How can a small helical protein grip a surface crowded with charge? The target is a bacterial xylose isomerase-like TIM barrel domain-containing protein, and the site mixes arginines, acidic residues and aromatic rings, mostly on loops and strands. Covering charged groups costs them favorable contact with water, which a binder must repay. The binder here is a 94-residue minibinder. All structures and binding outcomes below are computed, not measured.

Target sequence: MRFGMSGAFLPANMDDFTVETARRVRALGFSGIFTRFRANDPFQTSKAQCGRVRDILSGEGLRMYQTTGYWQCLIHPDETHRRQAVRTLSEALRVAGDLGSRGIDTGPGSLSPTGPWNPHPDNWSPKSREQLVRSLRECAKAAEDHNVFLSMEGHQLVTLEDAEVTKEVLDAVGSRFVRCDFDPVNWITLKTVFQTGPAVDQMVDTLVHRIVSAHAKDILIEDRLTLHLETVPSGRGLLDYRTFLRRVEALDPDYPVIVEAAGEKDLPQVRAFLRRTAGELGIQVIGPE

Starting binder: SKEEEIKEFIEKSPDKKQRELGKQLLRILKVANGDLSPEAQKLFDEIAKIIMEHKEPKFSEEEKEKLKKLGRKLSRNDPRLYSLRFNIVYLVEQ

Folding the sequences together gives this model.
């Protein structure tokens, strides 16, 4: 199993990515990164800029596991907006390829005016599923051309609301380069929050080979009169990490598990938790190279 | 040449899965662009041999395990081949 990190001190502009940045990731005990270069417009990002970052990572035995932050509304009902979303994501796939990334992480978008992961009743409509399949088929050419996974992340508030819908959408797209980024916390409900082991088993049984990467965060339920589910760092919640890591390792020992929702202060504890859990399961932690 | 052998395999294969496996082998050669290490070349040649000599509708569990192991060794030796070896394993598992 390979562990990566995200956020924290990773720069928004790839021109600010340095050997020091890479050494800091290595010193924290991770073998790769998941990063958003939100200051870099994909249409203005050169192969040379990407090559510099790739070479710095390689020089420290690190890998780019995923890029992200090119979230587009792939379900947009207006064709002009939808086509622009497809163009932007397709260019982001070229950038991911030039960075030497294994994949790009993205979602379906949302019809909410407040953000790409925010609820809207039409996110679940048959029309939104139709638009998503069309958009992903169009992006699949870029993913294939650049040899990069387009890894779709779900959430119960968006079109990819559970593992079964995700399976149906990915099968309808029909591309080997359009796969799943598995973040089980995003599909934990009030009914499953005390049954997260069985919930993870069902999700992996449904998706199987469609999974190519995973995100690691955690979830708890607040002790309040009105129920509330909260994202917390790995090891501080109710996600059955023994089931989670075992199931991902069984899919492939080279799959990246990427830490999310953890500030720099939390990363040492999260790493220690993940390594202890992997050790108890007999899982070999791979890298840095 | 290995490329010519694989092209002939694709042309002669009546099965969609076998043709797709052949296409993945050609894609590995294209990505590598003649720049495989001696070890990676040996791993690739062994993978290609198993795929092109396979005659049954499905791979045996032994063949699947061997291809998975060789694929992991290949992509660890040459990280450019990461997604392509997963696509081979995906097709082999079907």
């Amino acid at each position: 199993m390979r562990f990566g990190m995200s956020g924290a001190f990773l720069p928004a502009n790839m021109d600010d990515f340095t050997v020091e940045t890479a050494r800091r990731v290595r010193a924290l005990g991770f073998s790769g990164i998941f990063t958003r270069f939100r200051a870099n417009d994909p249409f203005q990002t050169s192969k040379a800029q990407c090559g510099r970052v790739r070479d710095i990572l390689s020089g420290e035995g690190l890998r780019m596991y995923q890029t992200t932050g090119y979230w587009q509304c792939l379900i947009h009902p207006d064709e002009t907006h939808r086509r622009q979303a497809v163009r932007t994501l397709s260019e982001a796939l070229r950038v991911a390829g030039d960075l030497g990334s294994r994949g790009i992480d993205t979602g379906p978008g949302s019809l909410s005016p407040t953000g790409p992961w925010n609820p809207h009743p039409d996110n679940w409509s048959p029309k939104s599923r139709e638009q998503l399949v069309r958009s992903l088929r169009e992006c699949a050419k870029a993913a294939e051309d650049h040899n990069v996974f387009l890894s779709m992340e779900g959430h119960q508030l968006v079109t990819l609301e559970d593992a079964e819908v995700t399976k149906e959408v990915l099968d309808a797209v029909g591309s080997r380069f359009v796969r799943c980024d598995f973040d089980p916390v995003n599909w934990i409900t009030l009914k499953t929050v005390f049954q997260t082991g069985p919930a993870v088993d069902q999700m992996v049984d449904t998706l199987v080979h469609r999974i190519v990467s995973a995100h690691a965060k955690d979830i708890l339920i607040e002790d309040r009169l009105t129920l509330h589910l909260e994202t917390v760092p790995s090891g501080r919640g109710l996600l059955d990490y023994r089931t989670f890591l075992r199931r991902v390792e069984a899919l492939d020992p080279d799959y990246p598990v990427i830490v999310e929702a953890a500030g720099e202060k939390d990363l040492p504890q999260v790493r220690a938790f993940l390594r202890r859990t992997a050790g108890e399961l007999g899982i070999q932690v791979i890298g840095p190279e | 040449s290995k490329e010519e052998e694989i092209k002939e395999f694709i042309e002669k294969s009546p099965d969609k899965k076998q043709r797709e496996l052949g296409k993945q082998l050609l894609r590995i050669l294209k990505v590598a662009n003649g720049d495989l290490s001696p070890e990676a070349q040996k791993l690739f040649d062994e993978i290609a041999k198993i795929i092109m000599e396979h005659k049954e509708p499905k791979f045996s569990e032994e063949e699947k395990e061997k291809l998975k192991k060789l694929g992991r060794k290949l992509s660890r030796n040459d990280p450019r081949l990461y997604s392509l070896r997963f696509n081979i394993v995906y097709l082999v598992e079907q």

Each variant is made from, and compared with, the best design so far, called the incumbent.

Q: The binder's loop residue Arg80 hydrogen-bonds through its backbone to target Asn147. Would Arg80→Lys be expected to disrupt binding?

A: No, predicted binding looks undisturbed, and the starting design remains the incumbent. Lys80 has no steady target contact, while binder Arg27 gains a hydrogen bond to Asn147. Another long, positive side chain appears to serve about equally well.

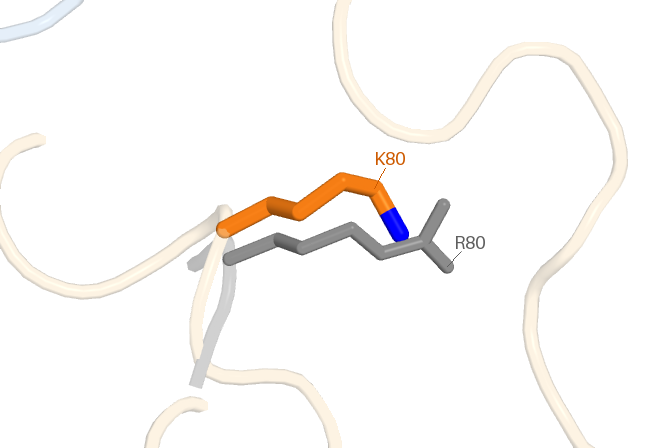
Arg80→Lys, with the old side chain gray and the new one orange; target residues, blue in these close-ups, are too distant to appear here. Dashes in these pictures mark polar contacts in a single prediction; the text counts only contacts that most of the models share.

Q: Say we introduce Arg80→His at that same loop position, whose backbone bonds to target Asn147. Gain, loss, or no real change in predicted binding?

A: Loss, so Arg80 stays. The variant cannot be placed reliably on the target. Since lysine gives up the backbone bond without penalty, the trouble may be that a shorter, mostly neutral ring suits this loop poorly.

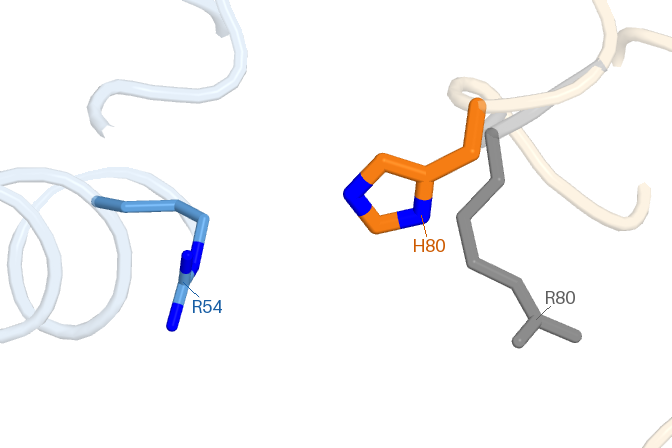
Arg80→His, overlaid on the incumbent's pose, with target Arg54.

Q: Glu20, on binder helix 2, forms a salt bridge with target Arg176. So if I introduce Glu20→Asp, does predicted binding go down?

A: Yes, it drops, and the substitution is discarded. No dependable bound arrangement emerges. Aspartate keeps the charge but is one carbon shorter, which suggests that the acid needs glutamate's reach to meet Arg176.

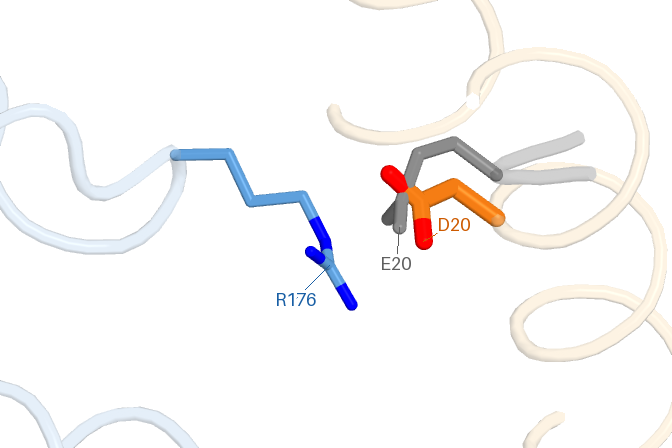
Glu20→Asp beside target Arg176.

Q: Leu91, on binder helix 5, rests against target Arg176. Does Leu91→Lys sacrifice predicted binding strength?

A: Yes, modelled strength is sacrificed, and Leu91 is kept. The variant's position on the target is uncertain. Leucine can lie along an arginine without any electrostatic penalty, whereas lysine would bring a like charge close and probably repel it.

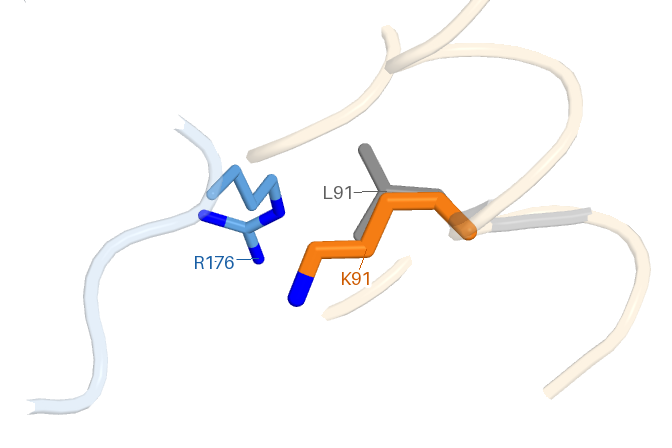
Leu91→Lys, superimposed on the incumbent's pose, with target Arg176.

Q: Leu84, also on binder helix 5, touches target Asn147. Is it correct to say that the Leu84→Arg variant outperforms the incumbent in predicted binding?

A: Incorrect; it is predicted to underperform and is set aside. There is no trustworthy complex from which to read new contacts. A long, charged side chain may be hard to accommodate where a compact nonpolar one meets the target loop.

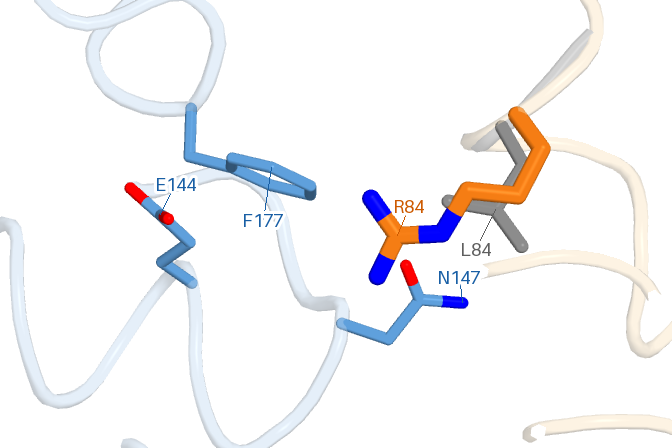
Leu84→Arg, placed in the incumbent's pose, with target Glu144, Asn147 and Phe177.

Q: Phe86, on binder helix 5, nestles against target Phe149, Asp252 and Tyr255. How would you classify the effect of Phe86→Glu on computed affinity: enhancing, neutral, or detrimental?

A: Detrimental, so the incumbent stands. The prediction settles on no convincing binding mode. Glutamate likely forfeits nonpolar contact with the target's rings while putting a negative charge in a partly sheltered spot near Asp252.

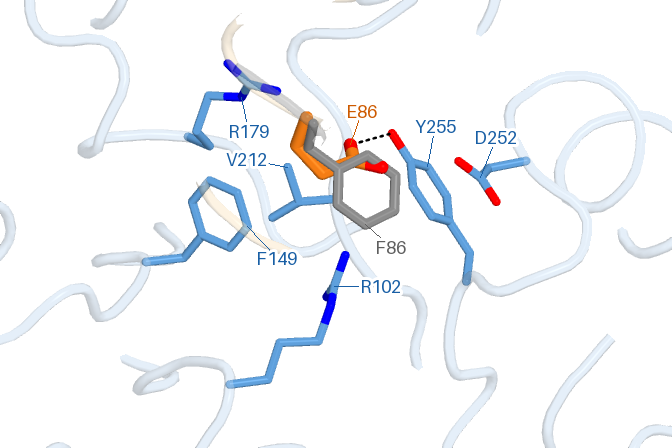
Phe86→Glu among target Arg102, Phe149, Arg179, Val212, Asp252 and Tyr255.

Q: Binder Glu20 pairs its charge with target Arg176. Would Glu20→Asn disrupt modelled binding?

A: Yes, binding is predicted to suffer, and Glu20 stays. The bound geometry is again unclear. Asparagine is both shorter and uncharged, so it cannot form the salt bridge. Because aspartate also fares worse, negative charge alone seems insufficient here, and length probably matters.

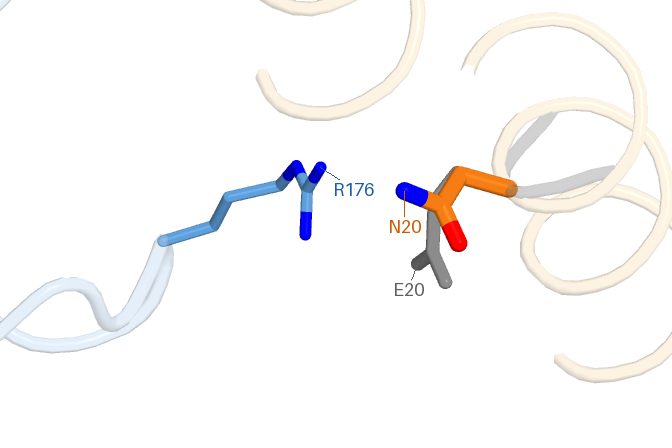
Glu20→Asn, overlaid on the incumbent's pose, with target Arg176.

Q: Say we engineer Arg80→Pro into the binder loop, where the arginine's backbone bonds to target Asn147. Is the prediction a gain, a loss, or no real change?

A: A loss, with no reliable placement on the target, so Arg80 is retained. Proline lacks a backbone NH and restricts the chain's angles. Given that lysine manages without the hydrogen bond, distortion of the loop leading into helix 5 is the likelier cause.

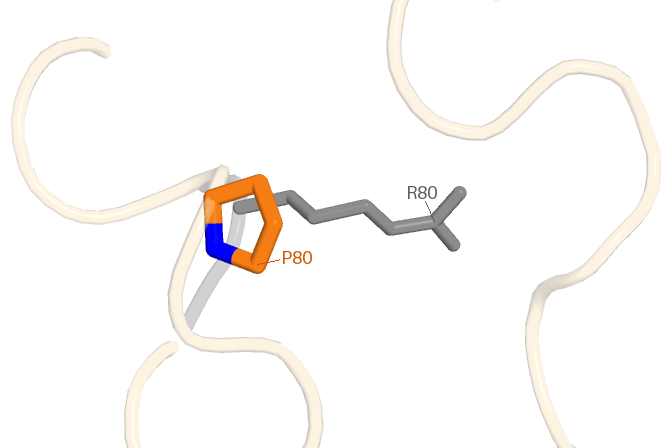
Arg80→Pro, superimposed on the incumbent's pose, with no target residue near enough to draw.

Q: Tyr82, on binder helix 5, lies against target Arg102 and hydrogen-bonds to it. If I introduce Tyr82→Arg, does computed binding go down?

A: Yes, it falls, and the tyrosine is kept. The complex is too uncertain to assign contacts. A plausible explanation is that the substitution replaces a hydrogen-bonding partner of Arg102 with a charge that repels it, with target Arg63 also nearby.

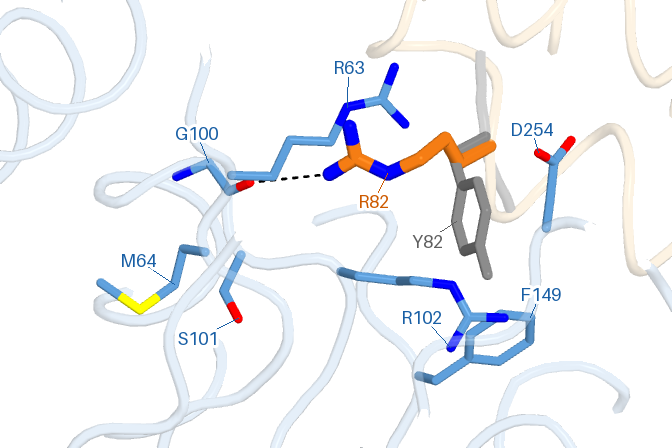
Tyr82→Arg with target residues including Arg63, Arg102, Phe149 and Asp254.

Q: Gln24, on binder helix 2, makes no consistent contact with the target. Does Gln24→Glu sacrifice predicted binding strength?

A: No, predicted strength improves greatly, and this variant becomes the incumbent. Glu24 forms a salt bridge with target Arg176, the partner of binder Glu20. Glutamine and glutamate are nearly the same size, so the added charge probably drives the gain.

Nearby, binder Arg27 now touches target Phe177 and hydrogen-bonds to Asn147, though it also comes close to the like charge of Arg176. Binder Arg27 and Ser83 lose their hydrogen bonds to the target backbone at Glu144 and Asn147, respectively.

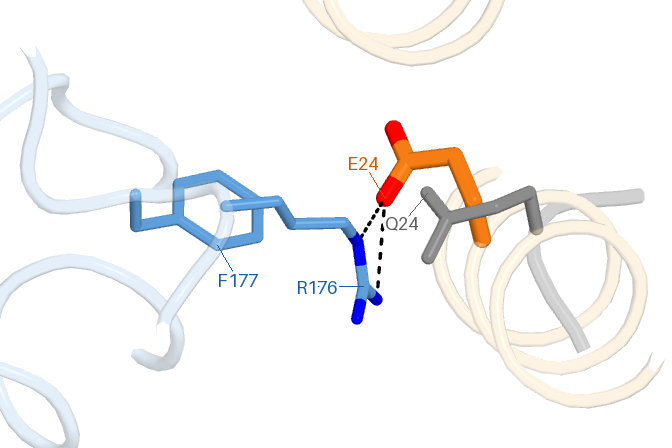
Gln24→Glu with target Arg176 and Phe177.

Q: In this incumbent, Glu93 on binder helix 5 leans on target His209. Is it correct to say that Glu93→Asp outperforms the incumbent in modelled binding?

A: Incorrect; it is predicted to underperform, so Glu93 remains. Asp93 still touches His209 and even adds a hydrogen bond to it. The contacts do not explain the decline.

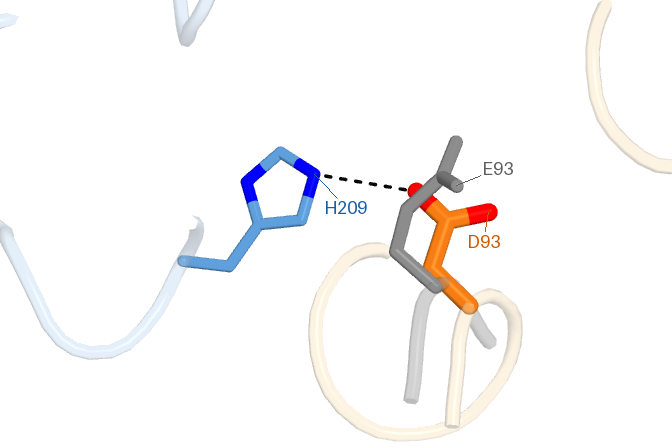
Glu93→Asp beside target His209.

Q: Binder Glu24 forms a salt bridge with target Arg176. Is the effect of Glu24→Gly on predicted affinity enhancing, neutral, or detrimental?

A: Strongly detrimental, and Glu24 is carried forward. Gly24 has no lasting target contact, and binder Arg27 stops packing against target Glu144 and Phe177. The hydrogen bonds from binder Arg27 and Ser83 to the target backbone return, and binder Arg76 gains contact with target Asp254, but these apparently cannot replace the salt bridge. Glycine may also destabilize helix 2.

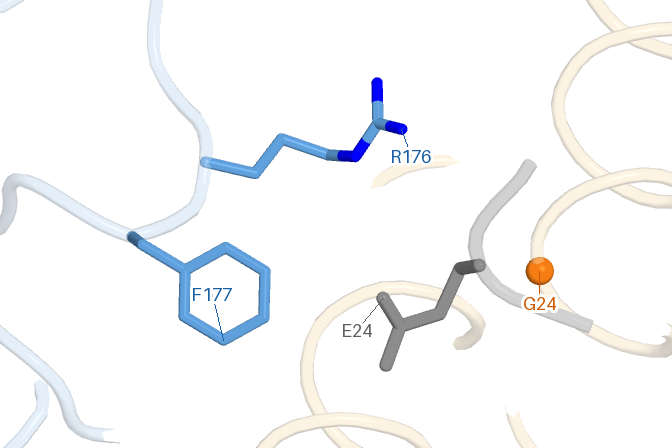
Glu24→Gly with target Arg176 and Phe177.

Q: Binder Phe86 now sits against target Phe149, Val212 and Tyr255, and its backbone hydrogen-bonds to Arg179. Would Phe86→Leu be expected to disrupt binding?

A: No, it enhances predicted binding, and the variant becomes the incumbent. Leu86 keeps the contacts with Phe149 and Tyr255 and the backbone bond, but no longer reaches Val212. Binder Glu24 and Arg76 gain packing against target Arg176 and Asp254, respectively, and binder Tyr82 regains its hydrogen bond to target Arg102. Meanwhile, target Asn147 loses contacts with binder Arg27, Val31 and Arg80.

Leucine preserves the nonpolar character that glutamate lacks, and its smaller bulk may let neighboring side chains settle more favorably.

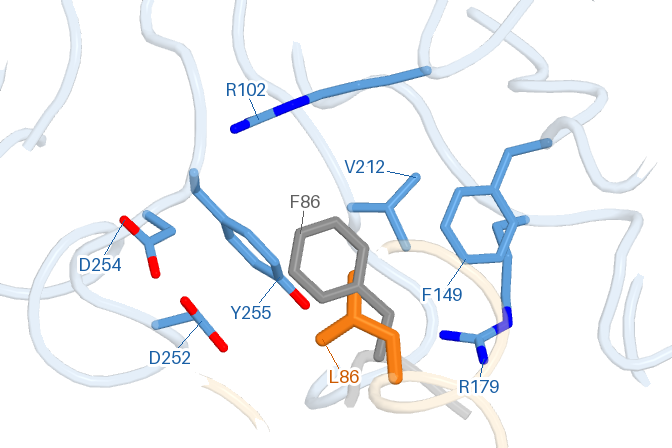
Phe86→Leu among target residues including Phe149, Arg179, Val212 and Tyr255.

Q: Binder Tyr82 hydrogen-bonds to target Arg102 and touches both it and Phe149. Say we build in Tyr82→Asp. Gain, loss, or no real change in computed binding?

A: No real change, so the incumbent keeps Tyr82. Asp82 contacts target Arg63 and forms salt bridges with it and Arg102. Binder Leu84 gains contact with target Asn147 and Phe177, while binder Arg85 loses its salt bridge to target Asp254 and sits near the positive Arg102. The new charge pairs seem roughly to offset what is lost. Together with the arginine result, this suggests a patch that accepts an acid or a polar ring but resists positive charge.

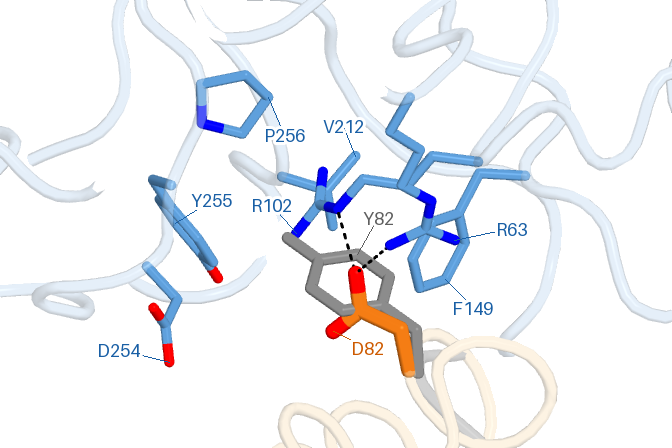
Tyr82→Asp with target residues including Arg63, Arg102, Phe149 and Asp254.

Q: Arg85, on binder helix 5, forms salt bridges with target Asp252 and Asp254. So if I introduce Arg85→Phe, does predicted binding go down?

A: Yes, it drops, and Arg85 stays. Phe85 only grazes Asp252. Binder Tyr82 trades contact with target Phe149 for Asp254, and binder Ser83 loses a hydrogen bond to the backbone of target Asn147. An uncharged ring presumably offers this acidic loop little in place of the salt bridges.

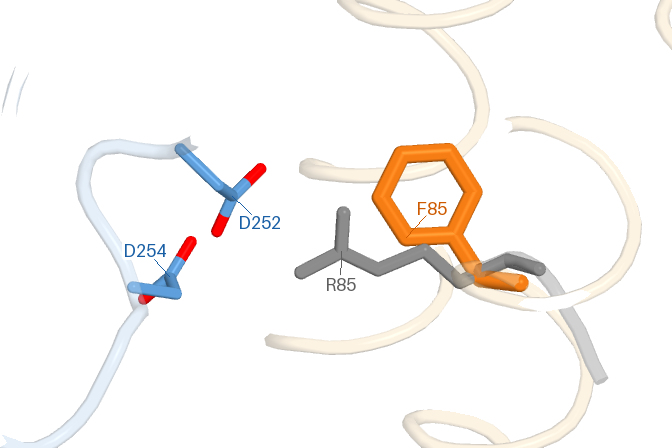
Arg85→Phe with target Asp252 and Asp254.

Q: Tyr90, on binder helix 5, fits against target Arg176, Arg179, His209 and Arg210. Does Tyr90→Phe sacrifice modelled binding strength?

A: No, predicted strength is preserved, though without a gain the incumbent stands. Phe90 touches the same residues, suggesting that the ring does the work and the hydroxyl adds little.

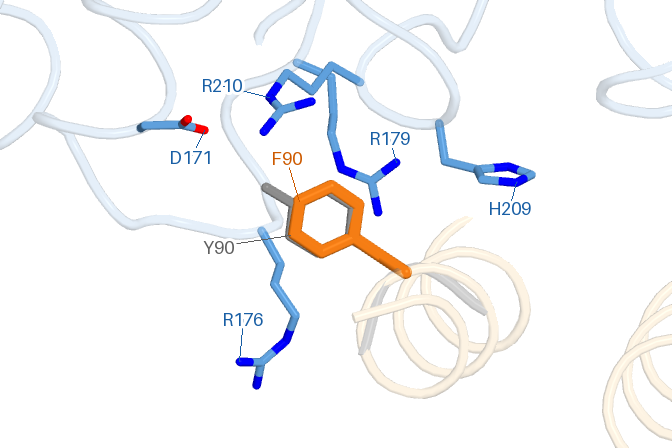
Tyr90→Phe among target Asp171, Arg176, Arg179, His209 and Arg210.

The best design overall carries Gln24→Glu/Phe86→Leu. It is predicted to bind far better than the starting design, with a confidently modelled interface.

Final binder: SKEEEIKEFIEKSPDKKQRELGKELLRILKVANGDLSPEAQKLFDEIAKIIMEHKEPKFSEEEKEKLKKLGRKLSRNDPRLYSLRLNIVYLVEQ

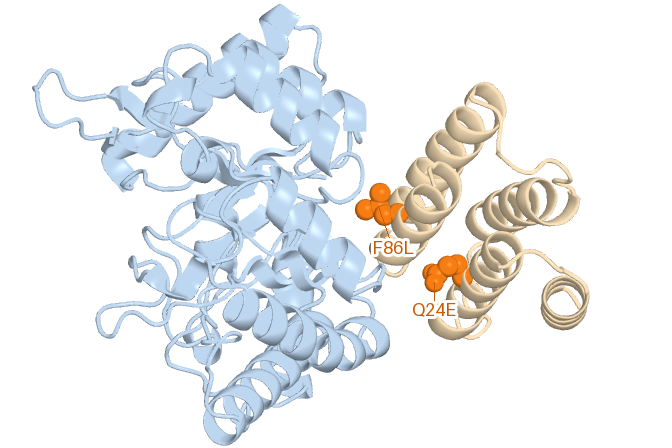
The whole final complex, with the target pale blue, the binder pale orange, and the side chains changed by Gln24→Glu/Phe86→Leu as orange spheres.

For this target, the predictions favor a binder that matches each patch of charge locally. Target Arg176 is a focal point, met by glutamates at binder positions 20 and 24 on helix 2 and by Asn87, Tyr90 and Leu91 on helix 5. The target's acidic loop calls for the opposite charge, with binder Arg85 bridging to Asp252 and Asp254, and binder Arg76 also pairing with Asp254.

Between these patches, the predictions favor a nonpolar side chain at binder position 86 against target Phe149 and Tyr255, with leucine ahead of phenylalanine. On the binder, position 90 accepts tyrosine or phenylalanine, position 82 tyrosine or aspartate, and loop position 80 arginine or lysine.

The binder substitutions that the predictions advise against are positive charges at 82, 84 or 91, an acid at 86, phenylalanine at 85, and histidine or proline at 80. They also disfavor shortening the glutamates at 20 or 93 and, most strongly, giving up the glutamate at 24.